# Designing a minibinder against a DUF4350 domain-containing protein

The target is a DUF4350 domain-containing protein from Pirellulales.

Target sequence: MLRPRFTLRVMLAVTAIVAVVMWRHVDWHNQRGEAIRSGRVAGGHPVPAPGLLRLFGESGYNALLVDPAMDAQEINQLRSLFPEAAYPYGRIGEF

Starting binder: SRKERIKKIIIAHLKVLTKPFEPFAELLKKSGTEESKKALKILEKFFEDFMELHLEFLEEIIEEEED

Structure prediction before any mutation:
């Protein structure tokens, strides 16, 4: 049997971890939506959304169509937002 | 009292730590799928039970220190 102070400390740590995970998924969902709504990207065919995002009812994308003016840093940020997107083998000039 | 002050501080910290629950739960409600409804029910019960458990352990810690 663990002492109450140690158990409470562990429970507070677990709560903090769960809170961070929830915040990250809400933020991730919002950023994906903003990218699509802004017109900077358009997704291809639907695939399962990554992680817990499928619980929010969103779909993933098999590929991304991006604004031609987008630089490499922005494209890397999009890869973080849409990790489920594949870049077909042999496509040249995309990202 | 010191006991009540300590309780208020811990409750305030738990409220801050659980603040992301509301927007997460709202997204689950908007989805409306069976999986999302099940997840929401689990999440709501988790936080209710977890809060009660923290308060129970806090009461025990405070009583031990007063002795």
């Amino acid at each position: 049997m663990l002492r109450p102070r140690f158990t409470l400390r562990v429970m507070l740590a677990v709560t903090a971890i769960v809170a961070v995970v929830m915040w990250r998924h809400v933020d991730w969902h919002n950023q994906r939506g903003e990218a699509i709504r802004s017109g900077r990207v358009a997704g291809g065919h639907p695939v399962p959304a990554p992680g817990l995002l499928r619980l929010f009812g969103e779909s993933g994308y098999n590929a991304l169509l991006v604004d031609p003016a987008m630089d490499a840093q922005e494209i890397n940020q999009l890869r973080s937002l849409f990790p489920e997107a594949a870049y077909p083998y042999g496509r040249i000039g995309e990202f | 009292s010191r006991k009540e002050r300590i309780k208020k501080i811990i409750i305030a910290h738990l409220k801050v730590l659980t603040k992301p629950f509301e927007p997460f739960a709202e997204l689950l409600k908007k989805s409306g799928t069976e999986e999302s409804k099940k997840a929401l029910k689990i999440l709501e019960k988790f936080f209710e039970d977890f809060m009660e458990l923290h308060l129970e352990f806090l009461e025990e810690i405070i009583e031990e220190e007063e002795d």

All structures and binding outcomes here come from computation, not from measurement.

## The middle of the interface

What do H13->N + L17->F + S31->A do to the starting binder?

Result: The design ranks higher and becomes the running best. Binder H13 has no stable contact, whereas N13 lies against target L12 and hydrogen-bonds to T15. The larger F17 trades target A16 for T15, V18 and M22, plausibly covering more hydrophobic surface. A31 still touches target F56 but loses serine's hydrogen bonds to the backbone of L55 and G57. No single mutation can take the credit.

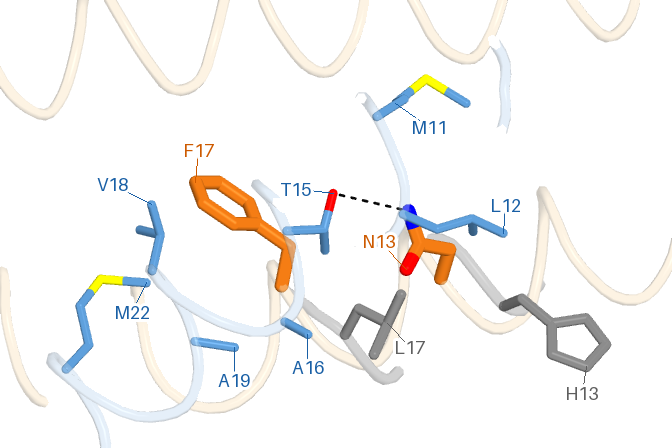
L17->F and H13->N near target L12, T15, V18 and M22, with old side chains in gray, new ones in orange and target residues in blue. Dashes in these pictures mark polar contacts in a single prediction; the description keeps to bonds found in a majority of the models.

How does the running best respond to F21->Y + L53->A?

Result: It ranks higher, and both mutations carry forward. Binder Y21 rests against target M22, which phenylalanine only grazes. A53 keeps target M11 and adds F6, while binder F17 gains target A19. A closer fit around M22 may help, though the two mutations' effects cannot be separated.

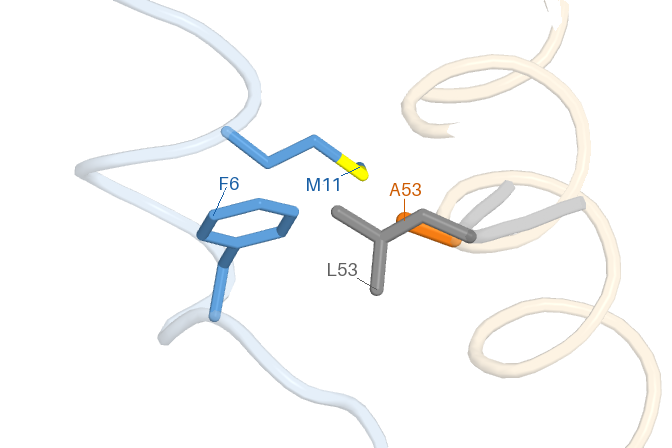
L53->A beside target F6 and M11.

What about F46->I + H54->S + E56->Q, in the binder's second helix?

Result: The rank is about the same, so the running best stays. Binder I46 loses the ring's contacts with target V14 and V18. S54 gives up target T15 and only skims M11, and Q56 loses a faint contact with target R3 and P4. New contacts from binder N13 and F50 to target T15 may compensate.

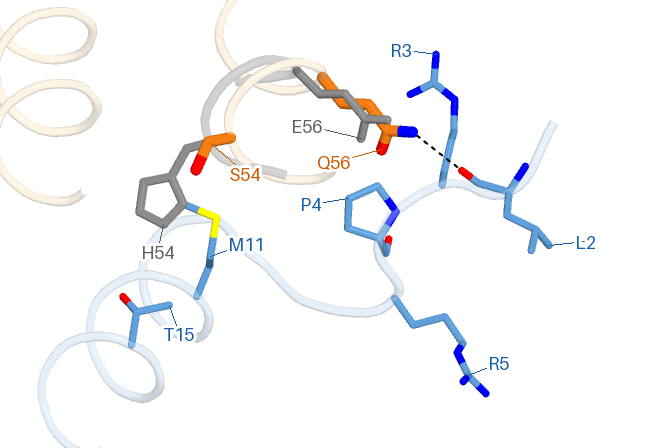
H54->S and E56->Q with target R3, P4, M11 and T15.

## Around target V26

What happens with F24->A + E35->P?

Result: This design ranks far lower and is set aside. In the running best, binder F24 nestles among target M22, H25, V26 and F56, while E35 forms a salt bridge with target R54 and touches L55. The variant cannot be placed reliably on the target. Alanine could leave a hollow, proline removes a charge and could distort the second helix, and either might be responsible.

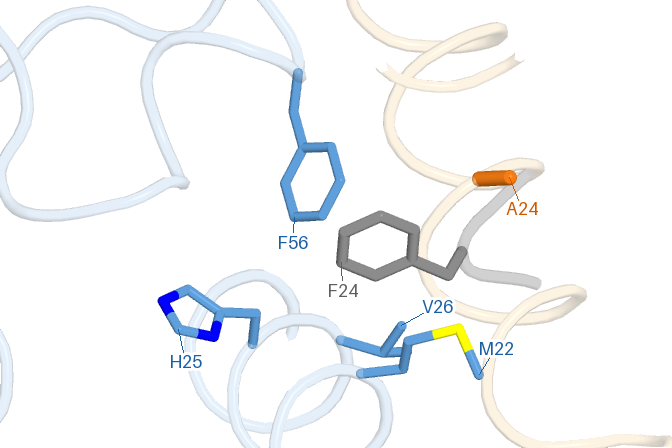
F24->A laid onto the earlier design's pose, among target M22, H25, V26 and F56.

Does P23->A make a difference?

Result: The ranking hardly moves, and the mutation is not kept. Alanine touches target V26 just as proline does, suggesting that a small nonpolar side chain is enough here.

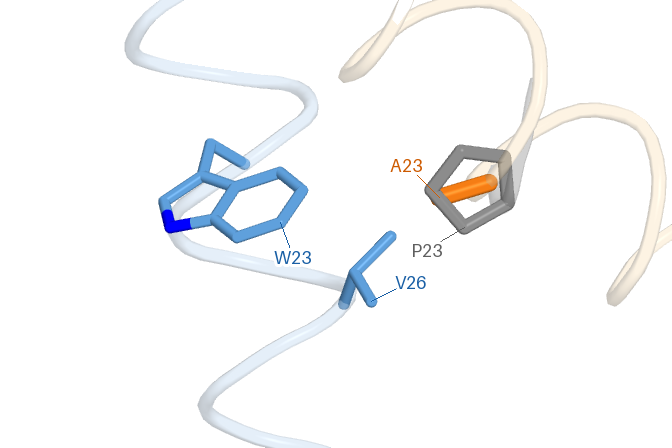
P23->A next to target W23 and V26.

## Beside target L8 and L12

How does I9->S fare?

Result: It ranks about level with the running best, which keeps I9. The isoleucine leans on target L12, and the shorter, polar serine scarcely reaches it. That hydrophobic contact appears to contribute little.

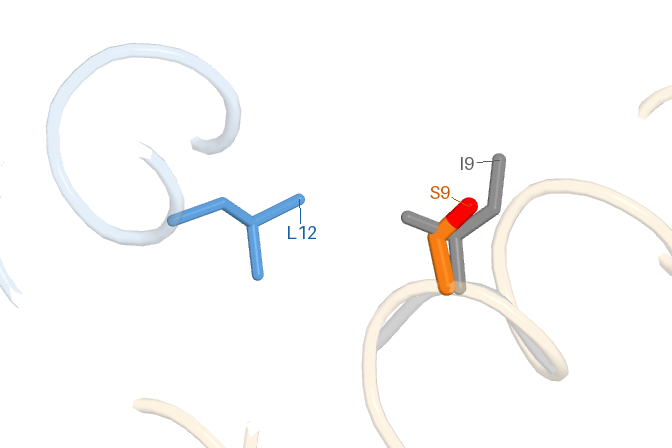
I9->S beside target L12.

What does I10->Y do at the neighboring position?

Result: The design ranks lower, so I10 stays. Tyrosine keeps target L8 and adds L12, but binder I9 loses target L12, F17 loses target A19 and F50 loses target F6. Despite new contacts with target T15 elsewhere, the bulky ring may nudge the binder into a poorer overall fit.

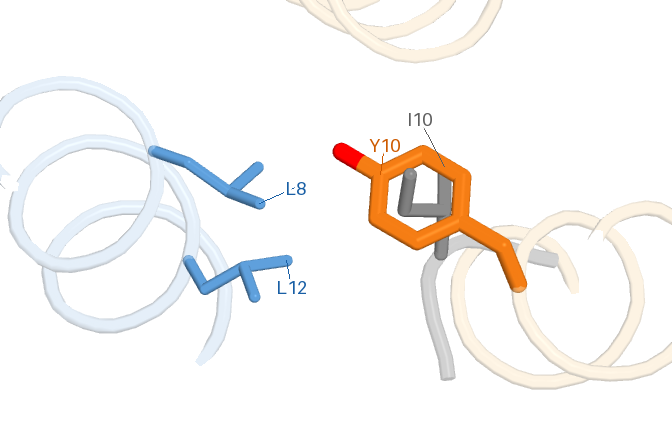
I10->Y with target L8 and L12.

## The patch at target L55 and F56

Where does I10->F + L28->Y + E35->V land?

Result: It ranks far lower, and none of it is kept. Beforehand, binder I10 touches target L8, L28 sits against target L55 and F56, and E35 pairs with target R54. No dependable arrangement emerges for the variant, so its contacts are unknown. Crowding by the rings and loss of the salt bridge are both possible causes.

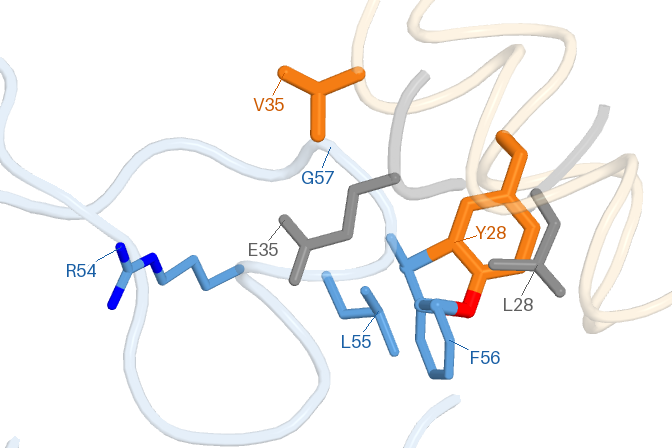
L28->Y and E35->V near target R54, L55, F56 and G57.

And L28->G by itself?

Result: This ranks lower, leaving the running best in place. Glycine only brushes target L55 and F56, and binder F24 loses target H25, although binder S36 gains a hydrogen bond to the target's L55 backbone. Besides removing the side chain, glycine tends to loosen helices, which may be the cost here.

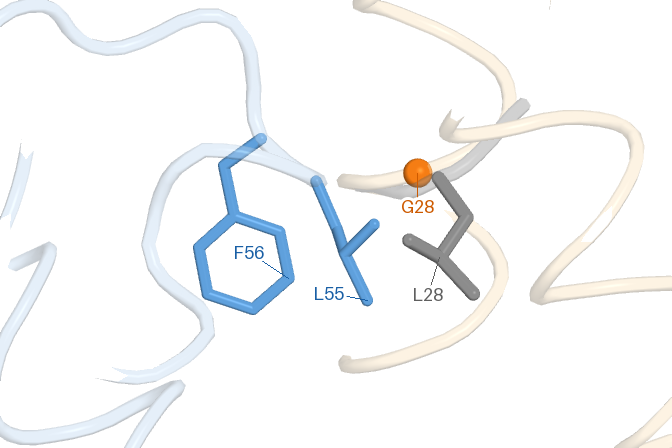
L28->G opposite target L55 and F56.

What comes of adding a hydroxyl with F24->Y?

Result: The rank is essentially unchanged, and F24 stays. Tyrosine retains target M22, V26 and F56 while losing H25. Either aromatic ring seems able to fill this mostly hydrophobic site.

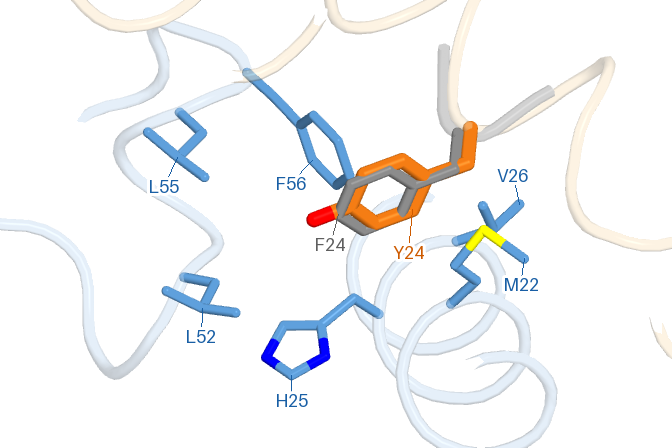
F24->Y among target M22, H25, V26 and F56.

## Facing target M11 and T15

How does F50->I compare?

Result: The design ranks higher and takes over as the running best. Binder F50 touches target F6, M11 and V14, whereas I50 settles against T15. Binder N13 also gains a hydrogen bond to the backbone of target L12. The smaller, branched side chain may let the helices seat better, a reminder that touching more residues need not improve predicted binding.

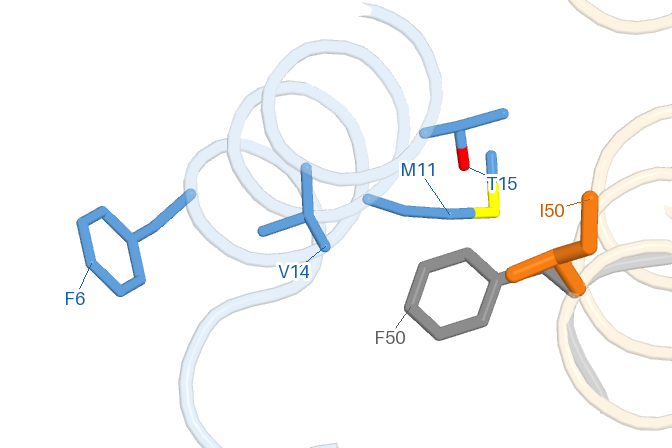
F50->I with target F6, M11, V14 and T15.

## The two ends of the interface

What is the effect of L27->Q + E35->F?

Result: The pair ranks lower and is dropped. Binder Q27 keeps target H29 and F56, even hydrogen-bonding to H29, but loses V26. F35 lies against target R54 without the salt bridge and no longer touches L55. The new contacts may not repay the lost charge pairing and hydrophobic packing.

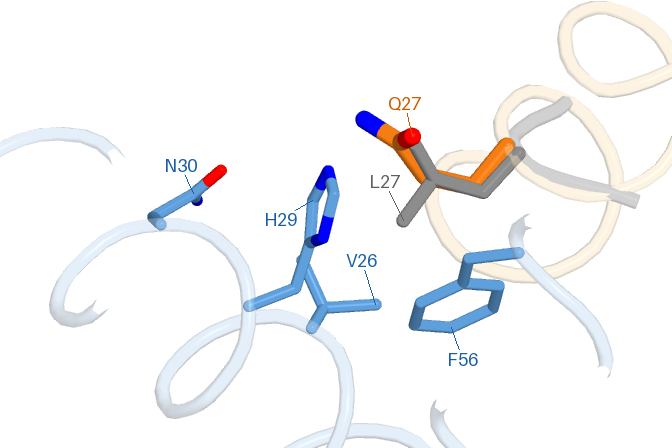
L27->Q near target V26, H29, N30 and F56.

What follows from K19->A + H54->N + I61->V?

Result: This design ranks lower, so the running best stands. Binder positions 19 and 61 have no consistent target contact before or after. N54 keeps target M11 but loses T15, and binder N13 loses its hydrogen bond to target L12. An earlier design with S54 also loses that T15 contact yet holds its rank, so the contacts do not fully explain this outcome.

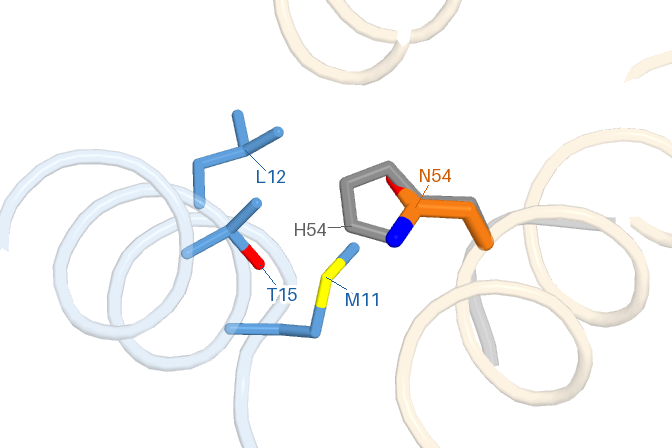
H54->N beside target M11, L12 and T15.

What if the only mutation is F57->A?

Result: It ranks about the same and is not adopted. Binder F57 covers target T7, L8 and M11, while alanine makes only glancing contact with L8. The ring's packing at this end appears dispensable.

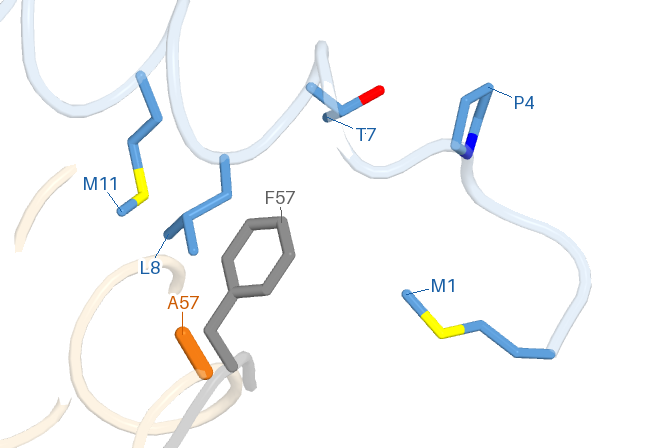
F57->A with target T7, L8 and M11.

How does L28->A + E60->K turn out?

Result: There is no real change in rank, and neither mutation is kept. Binder position 60 makes no lasting target contact with either charge. A28 only grazes target L55 and F56, and binder S36 gains a hydrogen bond to the L55 backbone, much as with G28. Alanine favors helices far more than glycine does, so helix stability may matter more here than leucine's packing.

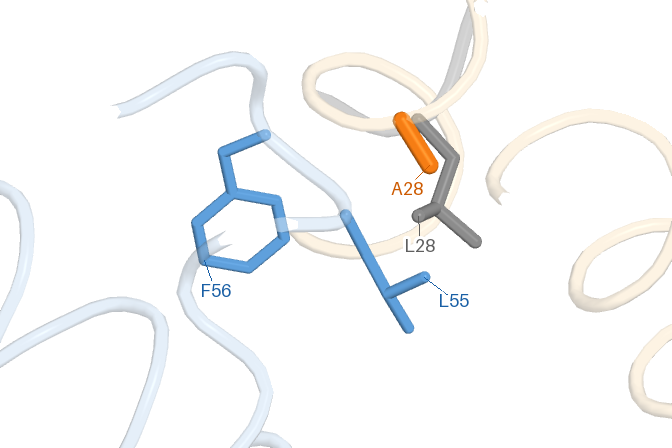
L28->A opposite target L55 and F56.

What do F24->R + L27->R + A31->G do together?

Result: The design ranks far lower and is discarded. All three original binder residues touch target F56, and F24 and L27 also meet V26. The variant has no trustworthy predicted placement. Charged arginines probably suit this hydrophobic patch poorly, and glycine may weaken the helix, but their separate effects are unknown.

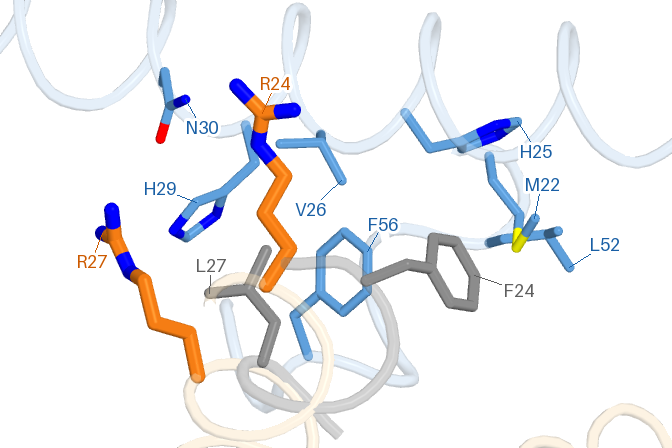
F24->R and L27->R laid onto the earlier design's pose, near target M22, V26, H29 and F56.

## What this target wants from a binder

The best design carries H13->N + L17->F + F21->Y + S31->A + F50->I + L53->A and ranks far higher than the starting binder, with a confidently predicted interface.

Final sequence: SRKERIKKIIIANLKVFTKPYEPFAELLKKAGTEESKKALKILEKFFEDIMEAHLEFLEEIIEEEED

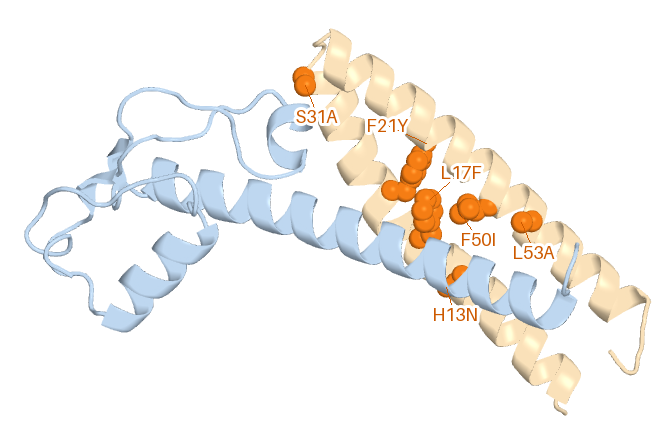
The whole final complex, with the target in pale blue, the binder in pale orange and side chains that differ from the start as orange spheres.

The predictions favor a mostly hydrophobic face running along the target's helix. At its center, binder F17, P20, Y21, F24 and L43 surround target M22. Binder F24, L27, L28 and A31 cover target F56, and position 24 accepts either phenylalanine or tyrosine. Polar contacts flank this core, with binder N13 hydrogen-bonding to the backbone of target L12 and binder E35 pairing with target R54.

At binder position 50, facing target T15, isoleucine is favored over phenylalanine, the only gain traced to a single mutation. N13, F17 and A31 are favored as a group, as are Y21 and A53. Smaller side chains are tolerated, in separate designs, at positions 9, 23, 28 and 57.

The predictions argue against tyrosine at binder position 10 and glycine at 28. They also favor keeping an aromatic ring at 24, leucine at 27 and glutamate at 35: every design that gives up one of these ranks lower, though always with other mutations alongside.